# Mutating a nanobody against a TusA family sulfurtransferase

The target is a sulfurtransferase TusA family protein from Candidatus Acidulodesulfobacterales.

Target sequence: MDNNRKIDITGMCCSVPIIKISRELKDMQSGDILLALSDKVSMENDIPAFCRQSGNELLGLETSEQDQKLPEGTIAFYIKKG

Starting nanobody, numbered sequentially rather than by an antibody scheme: QVQLQESGGGLVQAGSSLRLACAATGSTVSDFLMGWYRQAPGKQRGMVAIILRSGRTFYADSVKGRFTISRDNAKNTVYLQMNSLKPEDTATYYCHALDYYLLGASSSDANYWGQGTQVTVSS

In silico complex, binder last:
Amino acid sequence: MDNNRKIDITGMCCSVPIIKISRELKDMQSGDILLALSDKVSMENDIPAFCRQSGNELLGLETSEQDQKLPEGTIAFYIKKG
Amino acid sequence: QVQLQESGGGLVQAGSSLRLACAATGSTVSDFLMGWYRQAPGKQRGMVAIILRSGRTFYADSVKGRFTISRDNAKNTVYLQMNSLKPEDTATYYCHALDYYLLGASSSDANYWGQGTQVTVSS
Repeated sequence: MDNNRKIDITGMCCSVPIIKISRELKDMQSGDILLALSDKVSMENDIPAFCRQSGNELLGLETSEQDQKLPEGTIAFYIKKG
Repeated sequence: QVQLQESGGGLVQAGSSLRLACAATGSTVSDFLMGWYRQAPGKQRGMVAIILRSGRTFYADSVKGRFTISRDNAKNTVYLQMNSLKPEDTATYYCHALDYYLLGASSSDANYWGQGTQVTVSS
């Protein structure tokens, strides 16, 4: 029933956001979408690298310029579980 | 309370077209990640198409070029136009909404699903 997920990783630093993303994806079925909300520019590098190494697909990301309903400084990552 | 109601399914021959509609109540479709998912007997449910709040779209490889997701905010409805249908497309099709902002929620509380509409494509 509830296969897609959202996580809020704003305010998190270092390895903690990737660990949390990894834990969420572990409990998801292949093809499900994880929406991750971040406020750290470093995640624009770290999340794609994680996806490449873990067999998950980054569909894309959006900032408040693309999605005006996002809080300023927030980046939405759309990850498809591999 | 968010409710999603699918319509437009049916039995068609290969090569035909169908248009699925997902009418939403209790929410505004432009506030959600909207999508279409499908499940054939004995298979896991899989993403067919999603439309982001921005209007940007993504598709499963198996449907690219044949299916189009769209959103009509005035009618509070999301559509899936399905062209060049194949027997492999036979499945129950589900409308889905993911809420971006749910107070105190873990990831799973953000999902709303319709009850499904059957699409059967005969050769």

All structures and outcomes here are model predictions, untested by experiment.

## 1. Positions 100, 101 and 106

The first step mutates the binder's CDR3: Y to H at position 100, Y to W at 101 and S to P at 106. Y100 packs against target L35 and Y78 and hydrogen-bonds to K6 and Y78; the other two graze K6. The variant is predicted to bind much worse. H100 keeps only L35, W101 meets L70 and P106 has no stable partner. Losing the tyrosine's contacts is a plausible cause.

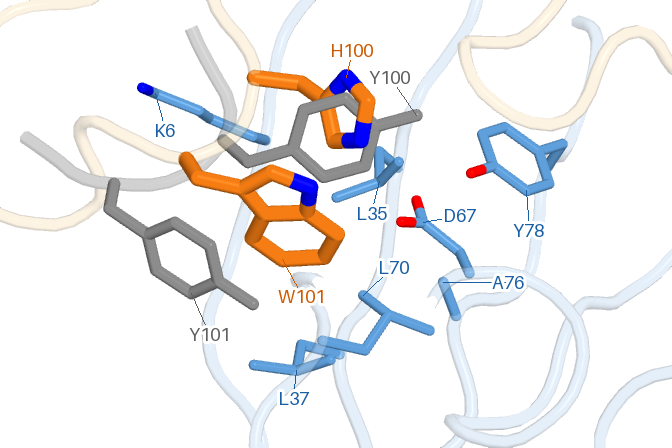
Y to H at position 100 and Y to W at 101 near target K6, L35, L70 and Y78, with old side chains gray, new ones orange and target residues blue. The close-ups each come from a single predicted structure, whose polar contacts are dashed; only those that persist from model to model count as bonds in the text.

## 2. Positions 54 and 101

S to V at position 54 (CDR2) replaces a hydrogen-bond partner of target E62, while Y to F at 101 alters a residue brushing K6. The pair is expected to hurt badly. V54 rests against target D67 and F101 against L70. Valine has no hydroxyl for E62, which may explain the loss.

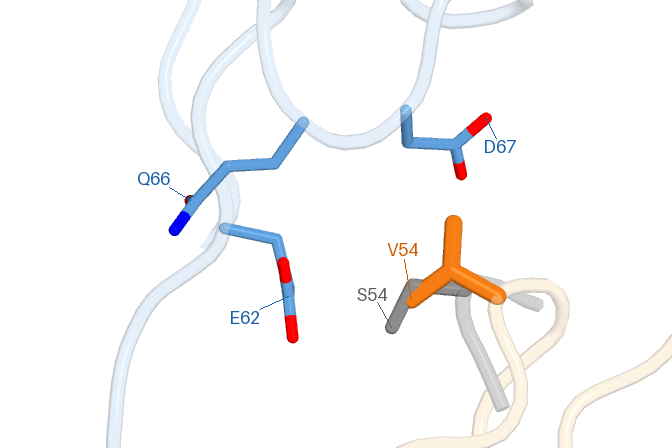
S to V at position 54, with target E62, Q66 and D67.

## 3. Positions 52, 101 and 107

The mutations are L to G at position 52 (CDR2), Y to H at 101 and S to R at 107. L52 lies against target E62 and Y78, Y101 grazes K6, and S107 touches R5 and K6 and hydrogen-bonds to E24. This combination is predicted to bind worse. G52 hardly reaches Y78, H101 remains marginal, and R107 pairs with E24 but approaches the positive R5. Lost packing and repulsion could both contribute.

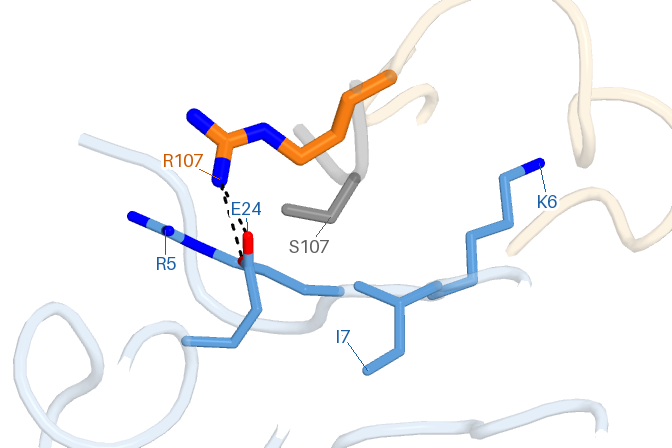
S to R at position 107, with target R5, K6 and E24.

## 4. Positions 31 and 52

D to E at position 31 (CDR1) lengthens the salt-bridge partner of target K69, and L to T at 52 changes the residue lying against E62 and Y78. The result is predicted to bind better and becomes the running best. E31 keeps the bridge and adds packing on K69. T52 retains both contacts and hydrogen-bonds to E62; a hydroxyl probably suits that carboxylate better than leucine does.

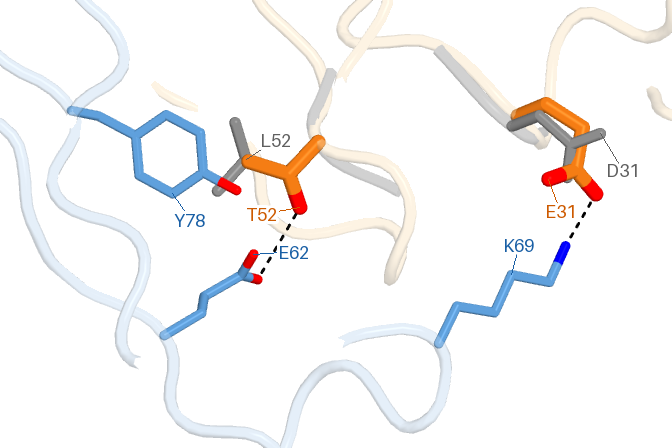
D to E at position 31 and L to T at 52, with target E62, K69 and Y78.

## 5. Positions 96 and 107

In CDR3, H to L at position 96 replaces a residue that touches and hydrogen-bonds to target N4, and S to V at 107 replaces one touching K6. These mutations are expected to hurt. V107 reaches target R5, I7 and E24, but L96 scarcely meets N4, whose amide likely prefers a polar partner.

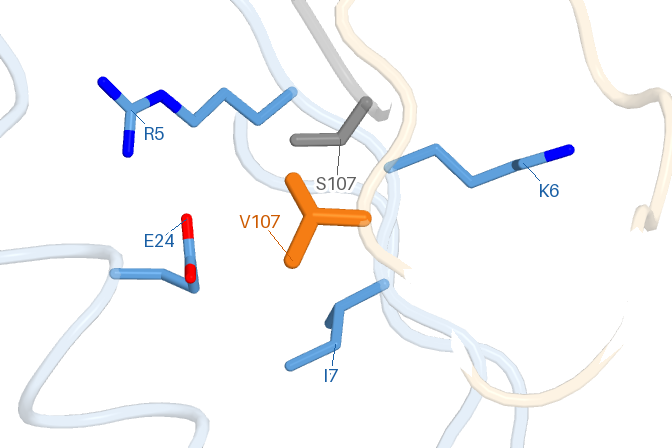
S to V at position 107, with target R5, I7 and E24.

## 6. Positions 53 and 56

CDR2 receives R to Y at positions 53 and 56. R53 forms a salt bridge with target D67 and touches K69; R56 hydrogen-bonds to the L61 backbone. The double mutant is predicted to bind far worse. It cannot be placed reliably on the target, so any reason is tentative, but tyrosine cannot supply the charge that paired with D67.

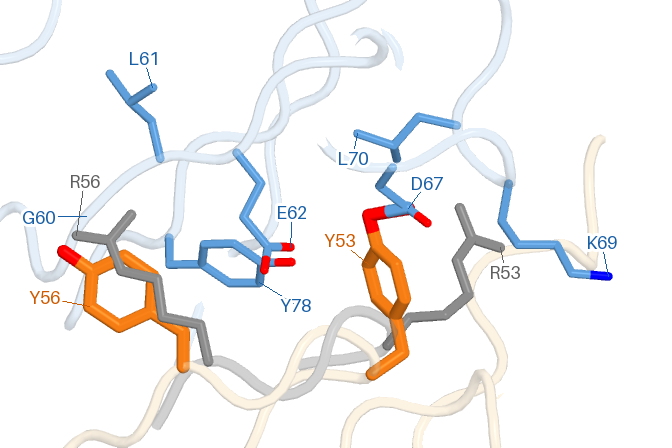
R to Y at positions 53 and 56, with target L61, D67 and K69.

## 7. Positions 100 and 107

Y to F at position 100 removes the hydroxyl from the residue that touches target L35 and Y78 and hydrogen-bonds to Y78. S to N at 107 changes a contact with K6. Predicted binding is about the same, and the running best stands. F100 loses the hydrogen bond but also reaches L70, while N107 touches R5 and bonds to the K6 backbone. These gains may offset the loss.

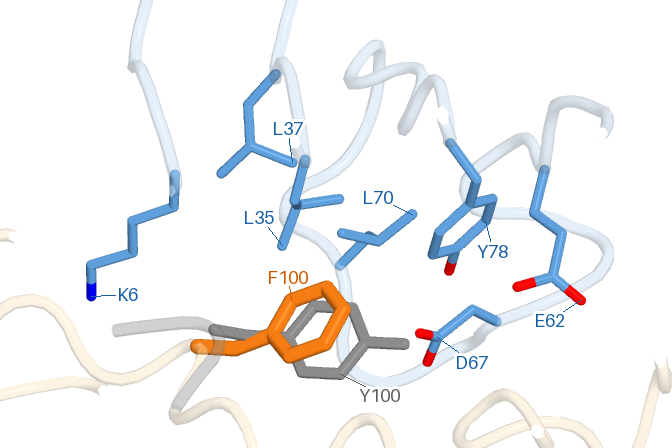
Y to F at position 100, with target L35, L70 and Y78.

## 8. Positions 53 and 58

R to E at position 53 reverses the charge facing target D67. F to Y at 58 adds a hydroxyl to the CDR2 ring covering L59, G60 and Y78. Together they are expected to hurt severely. No trustworthy complex emerges; repulsion from D67 is plausible, though the hydroxyl could also be responsible.

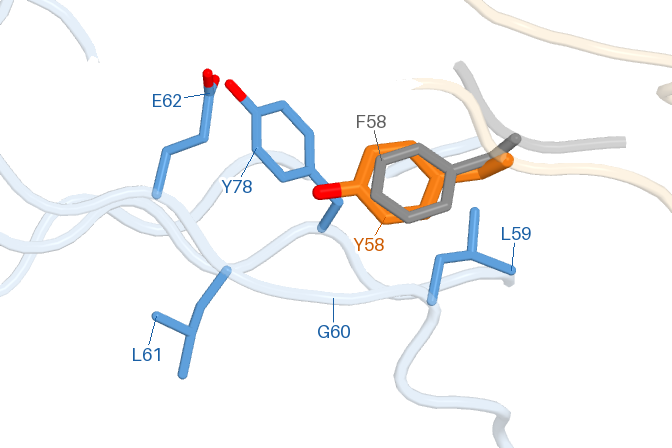
F to Y at position 58, with target L59, G60 and Y78.

## 9. Positions 33, 52 and 100

This step combines L to V at position 33 (CDR1), T to I at 52 and Y to I at 100. All three original residues touch target Y78; T52 hydrogen-bonds to E62, and Y100 to Y78. The variant is predicted to bind much worse. V33 and I52 keep their packing, but both hydrogen bonds vanish and I100 reaches only L35. Hydrophobic bulk alone seems insufficient here.

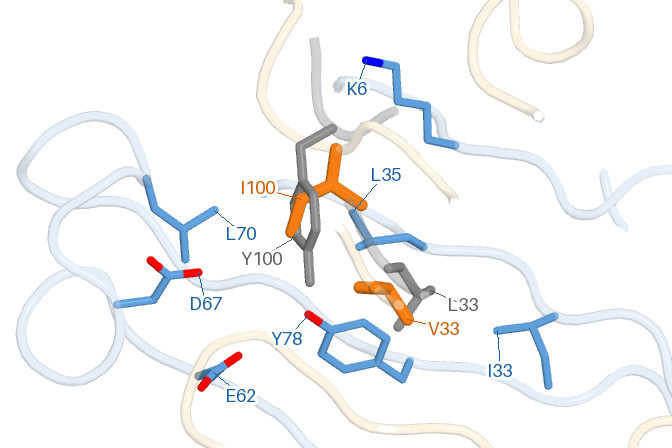
L to V at position 33 and Y to I at 100, with target L35 and Y78.

## 10. Positions 102, 105 and 111

CDR3 takes L to A at position 102, A to I at 105 and N to S at 111. L102 skims target K6, A105 has no lasting contact, and N111 touches N3 and N4, bonding to the N4 backbone. The set is expected to help and is carried forward. The A102 backbone hydrogen-bonds to K6 and S111 to N3, while I105 remains unengaged. Smaller side chains may let the loop settle closer.

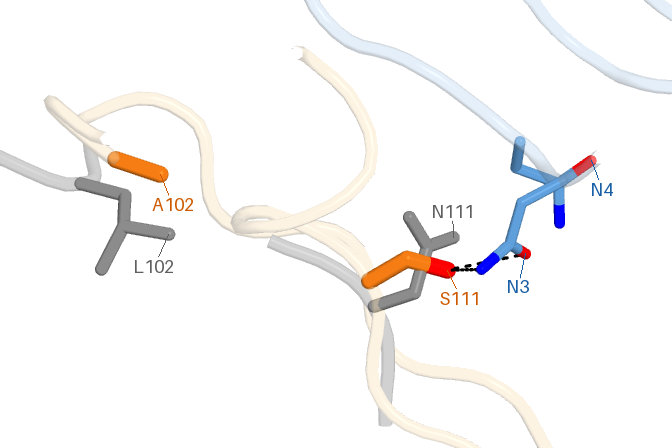
L to A at position 102 and N to S at 111, with target N3 and N4.

## 11. Positions 50 and 100

I to V at position 50 shortens a CDR2 residue grazing target L59, and Y to F at 100 again removes the hydrogen-bond partner of Y78. This design is predicted to bind far worse. V50 touches target I33, F100 keeps L35 and Y78, and binder L98 leaves L35. The contrast with step 7 could reflect V50, the altered CDR3 or the absence of N107.

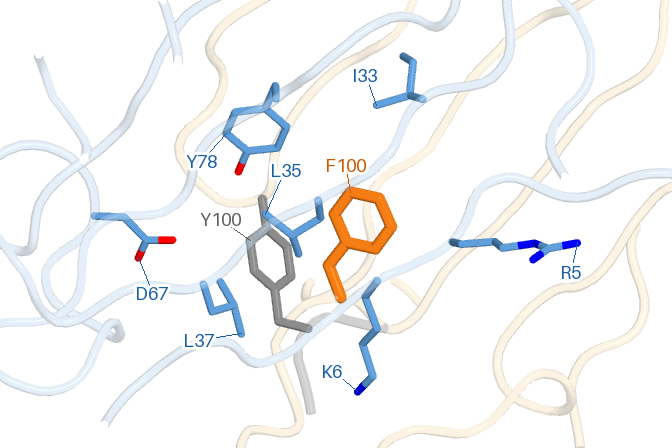
Y to F at position 100, with target L35 and Y78.

## 12. Positions 101 and 103

Y to D at position 101 replaces a residue now hydrogen-bonded to the target K69 backbone, and L to P at 103 replaces one without a regular partner. The pair is predicted to bind better and joins the running best. D101 only brushes K6 and P103 stays free, so their own contacts do not explain the gain. Binder Y100 regains its backbone bond to target K6 and binder I105 meets I7, suggesting a better-seated loop.

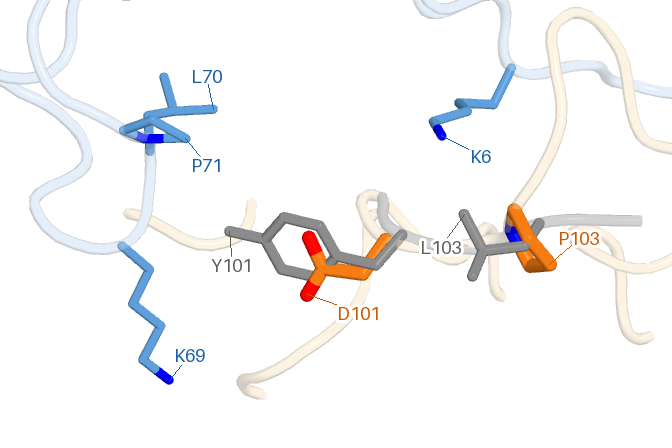
Y to D at position 101 and L to P at 103, with target K6 and K69.

## 13. Positions 100 and 108

Y to Q at position 100 removes the ring from the residue engaging target K6, L35 and Y78. S to L at 108 enlarges a CDR3 residue lacking stable contacts. The mutations are expected to hurt greatly. L108 reaches target R5, but Q100 retains only L35, consistent with a site that favors an aromatic ring.

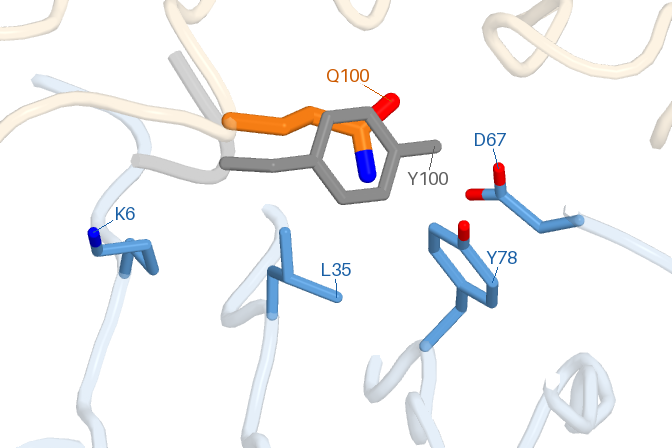
Y to Q at position 100, with target K6, L35 and Y78.

## 14. Positions 33 and 52

L to Q at position 33 and T to A at 52 alter two residues lying against target Y78; T52 also hydrogen-bonds to E62. The variant is predicted to bind worse. Q33 makes only glancing contacts, and A52 keeps Y78 but loses E62. Either loss could account for the decline.

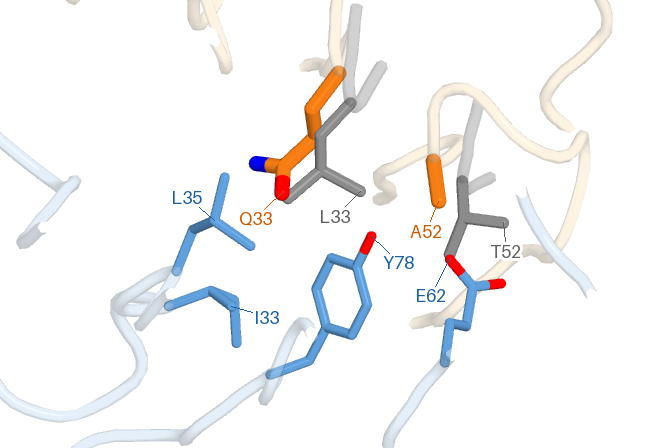
L to Q at position 33 and T to A at 52, with target E62 and Y78.

## 15. Positions 99 and 105

In CDR3, D to A at position 99 changes a residue skimming target K6, and I to G at 105 removes the side chain touching I7. They are expected to make little difference and are not kept. A99 grazes K6 and L35, G105 makes no lasting contact, and binder Y100 loses its backbone bond to K6. Neither original side chain appears essential.

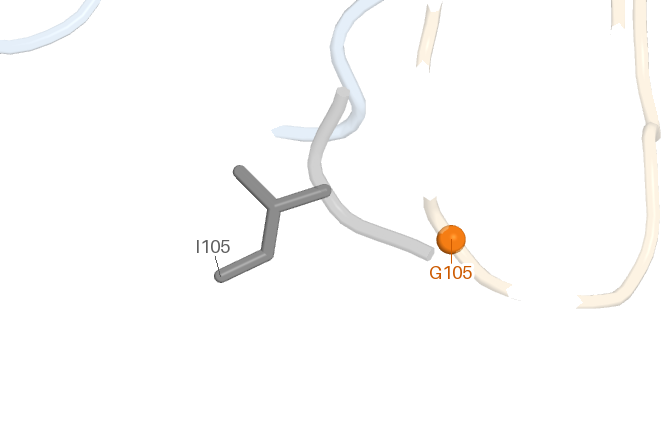
I to G at position 105, with the old binder overlaid on the new pose and no target residue close enough to draw.

## 16. Positions 52, 98 and 100

The mutations are T to P at position 52, L to V at 98 (CDR3) and Y to Q at 100. T52 engages target E62 and Y78, L98 spans N4, R5, K6 and L35, and Y100 contacts K6, L35 and Y78. The result is predicted to bind much worse. P52 loses E62, V98 hardly reaches N4, and Q100 keeps both hydrogen bonds without the packing. Hydrogen bonds apparently cannot make up for so much lost contact.

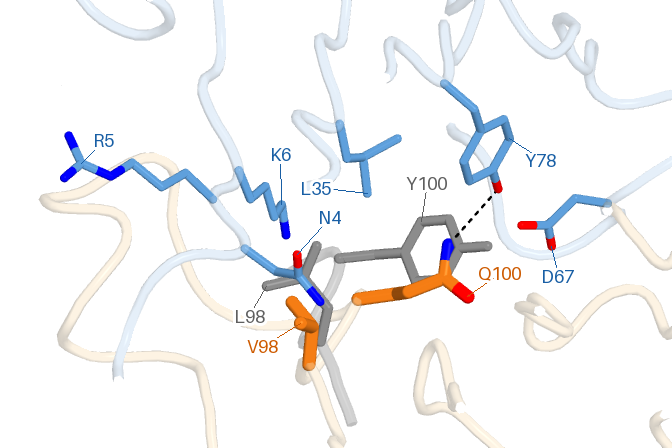
L to V at position 98 and Y to Q at 100, with target N4, K6, L35 and Y78.

## What the predictions favor

The best design combines steps 4, 10 and 12 and is predicted to bind far better than the starting nanobody.

Final sequence: QVQLQESGGGLVQAGSSLRLACAATGSTVSEFLMGWYRQAPGKQRGMVAIITRSGRTFYADSVKGRFTISRDNAKNTVYLQMNSLKPEDTATYYCHALDYDAPGISSSDASYWGQGTQVTVSS

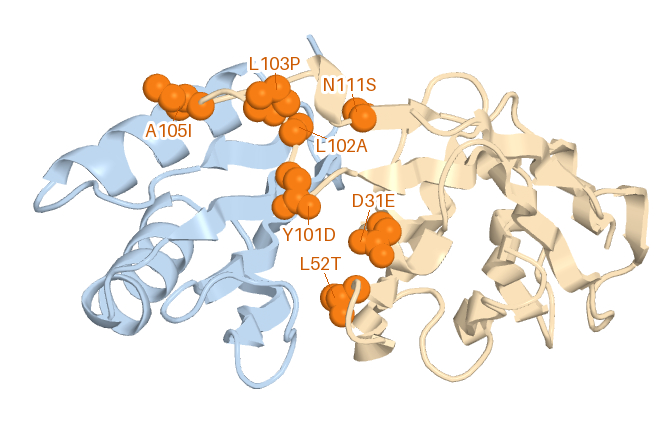
The final complex, with the target pale blue, the binder pale orange and side chains that differ from the start as orange spheres.

Because every step changes several residues, these preferences are inferences. On the target's strands around L35, L59 and Y78, the predictions favor nonpolar packing from binder L33, F58 and L98 and a large aromatic at 100, most reliably tyrosine.

Around that core, they favor complementary polar groups: hydroxyls at binder 52 and 54 for target E62, arginine at 53 for D67, glutamate at 31 for K69, and hydrogen-bond partners at 96 and 111 for N4 and N3. Binder positions 101 to 103 do well without bulky side chains.

The predictions argue against histidine, glutamine or isoleucine at binder 100, shrinking 98, removing the hydroxyls facing target E62, and losing the positive charge opposite D67.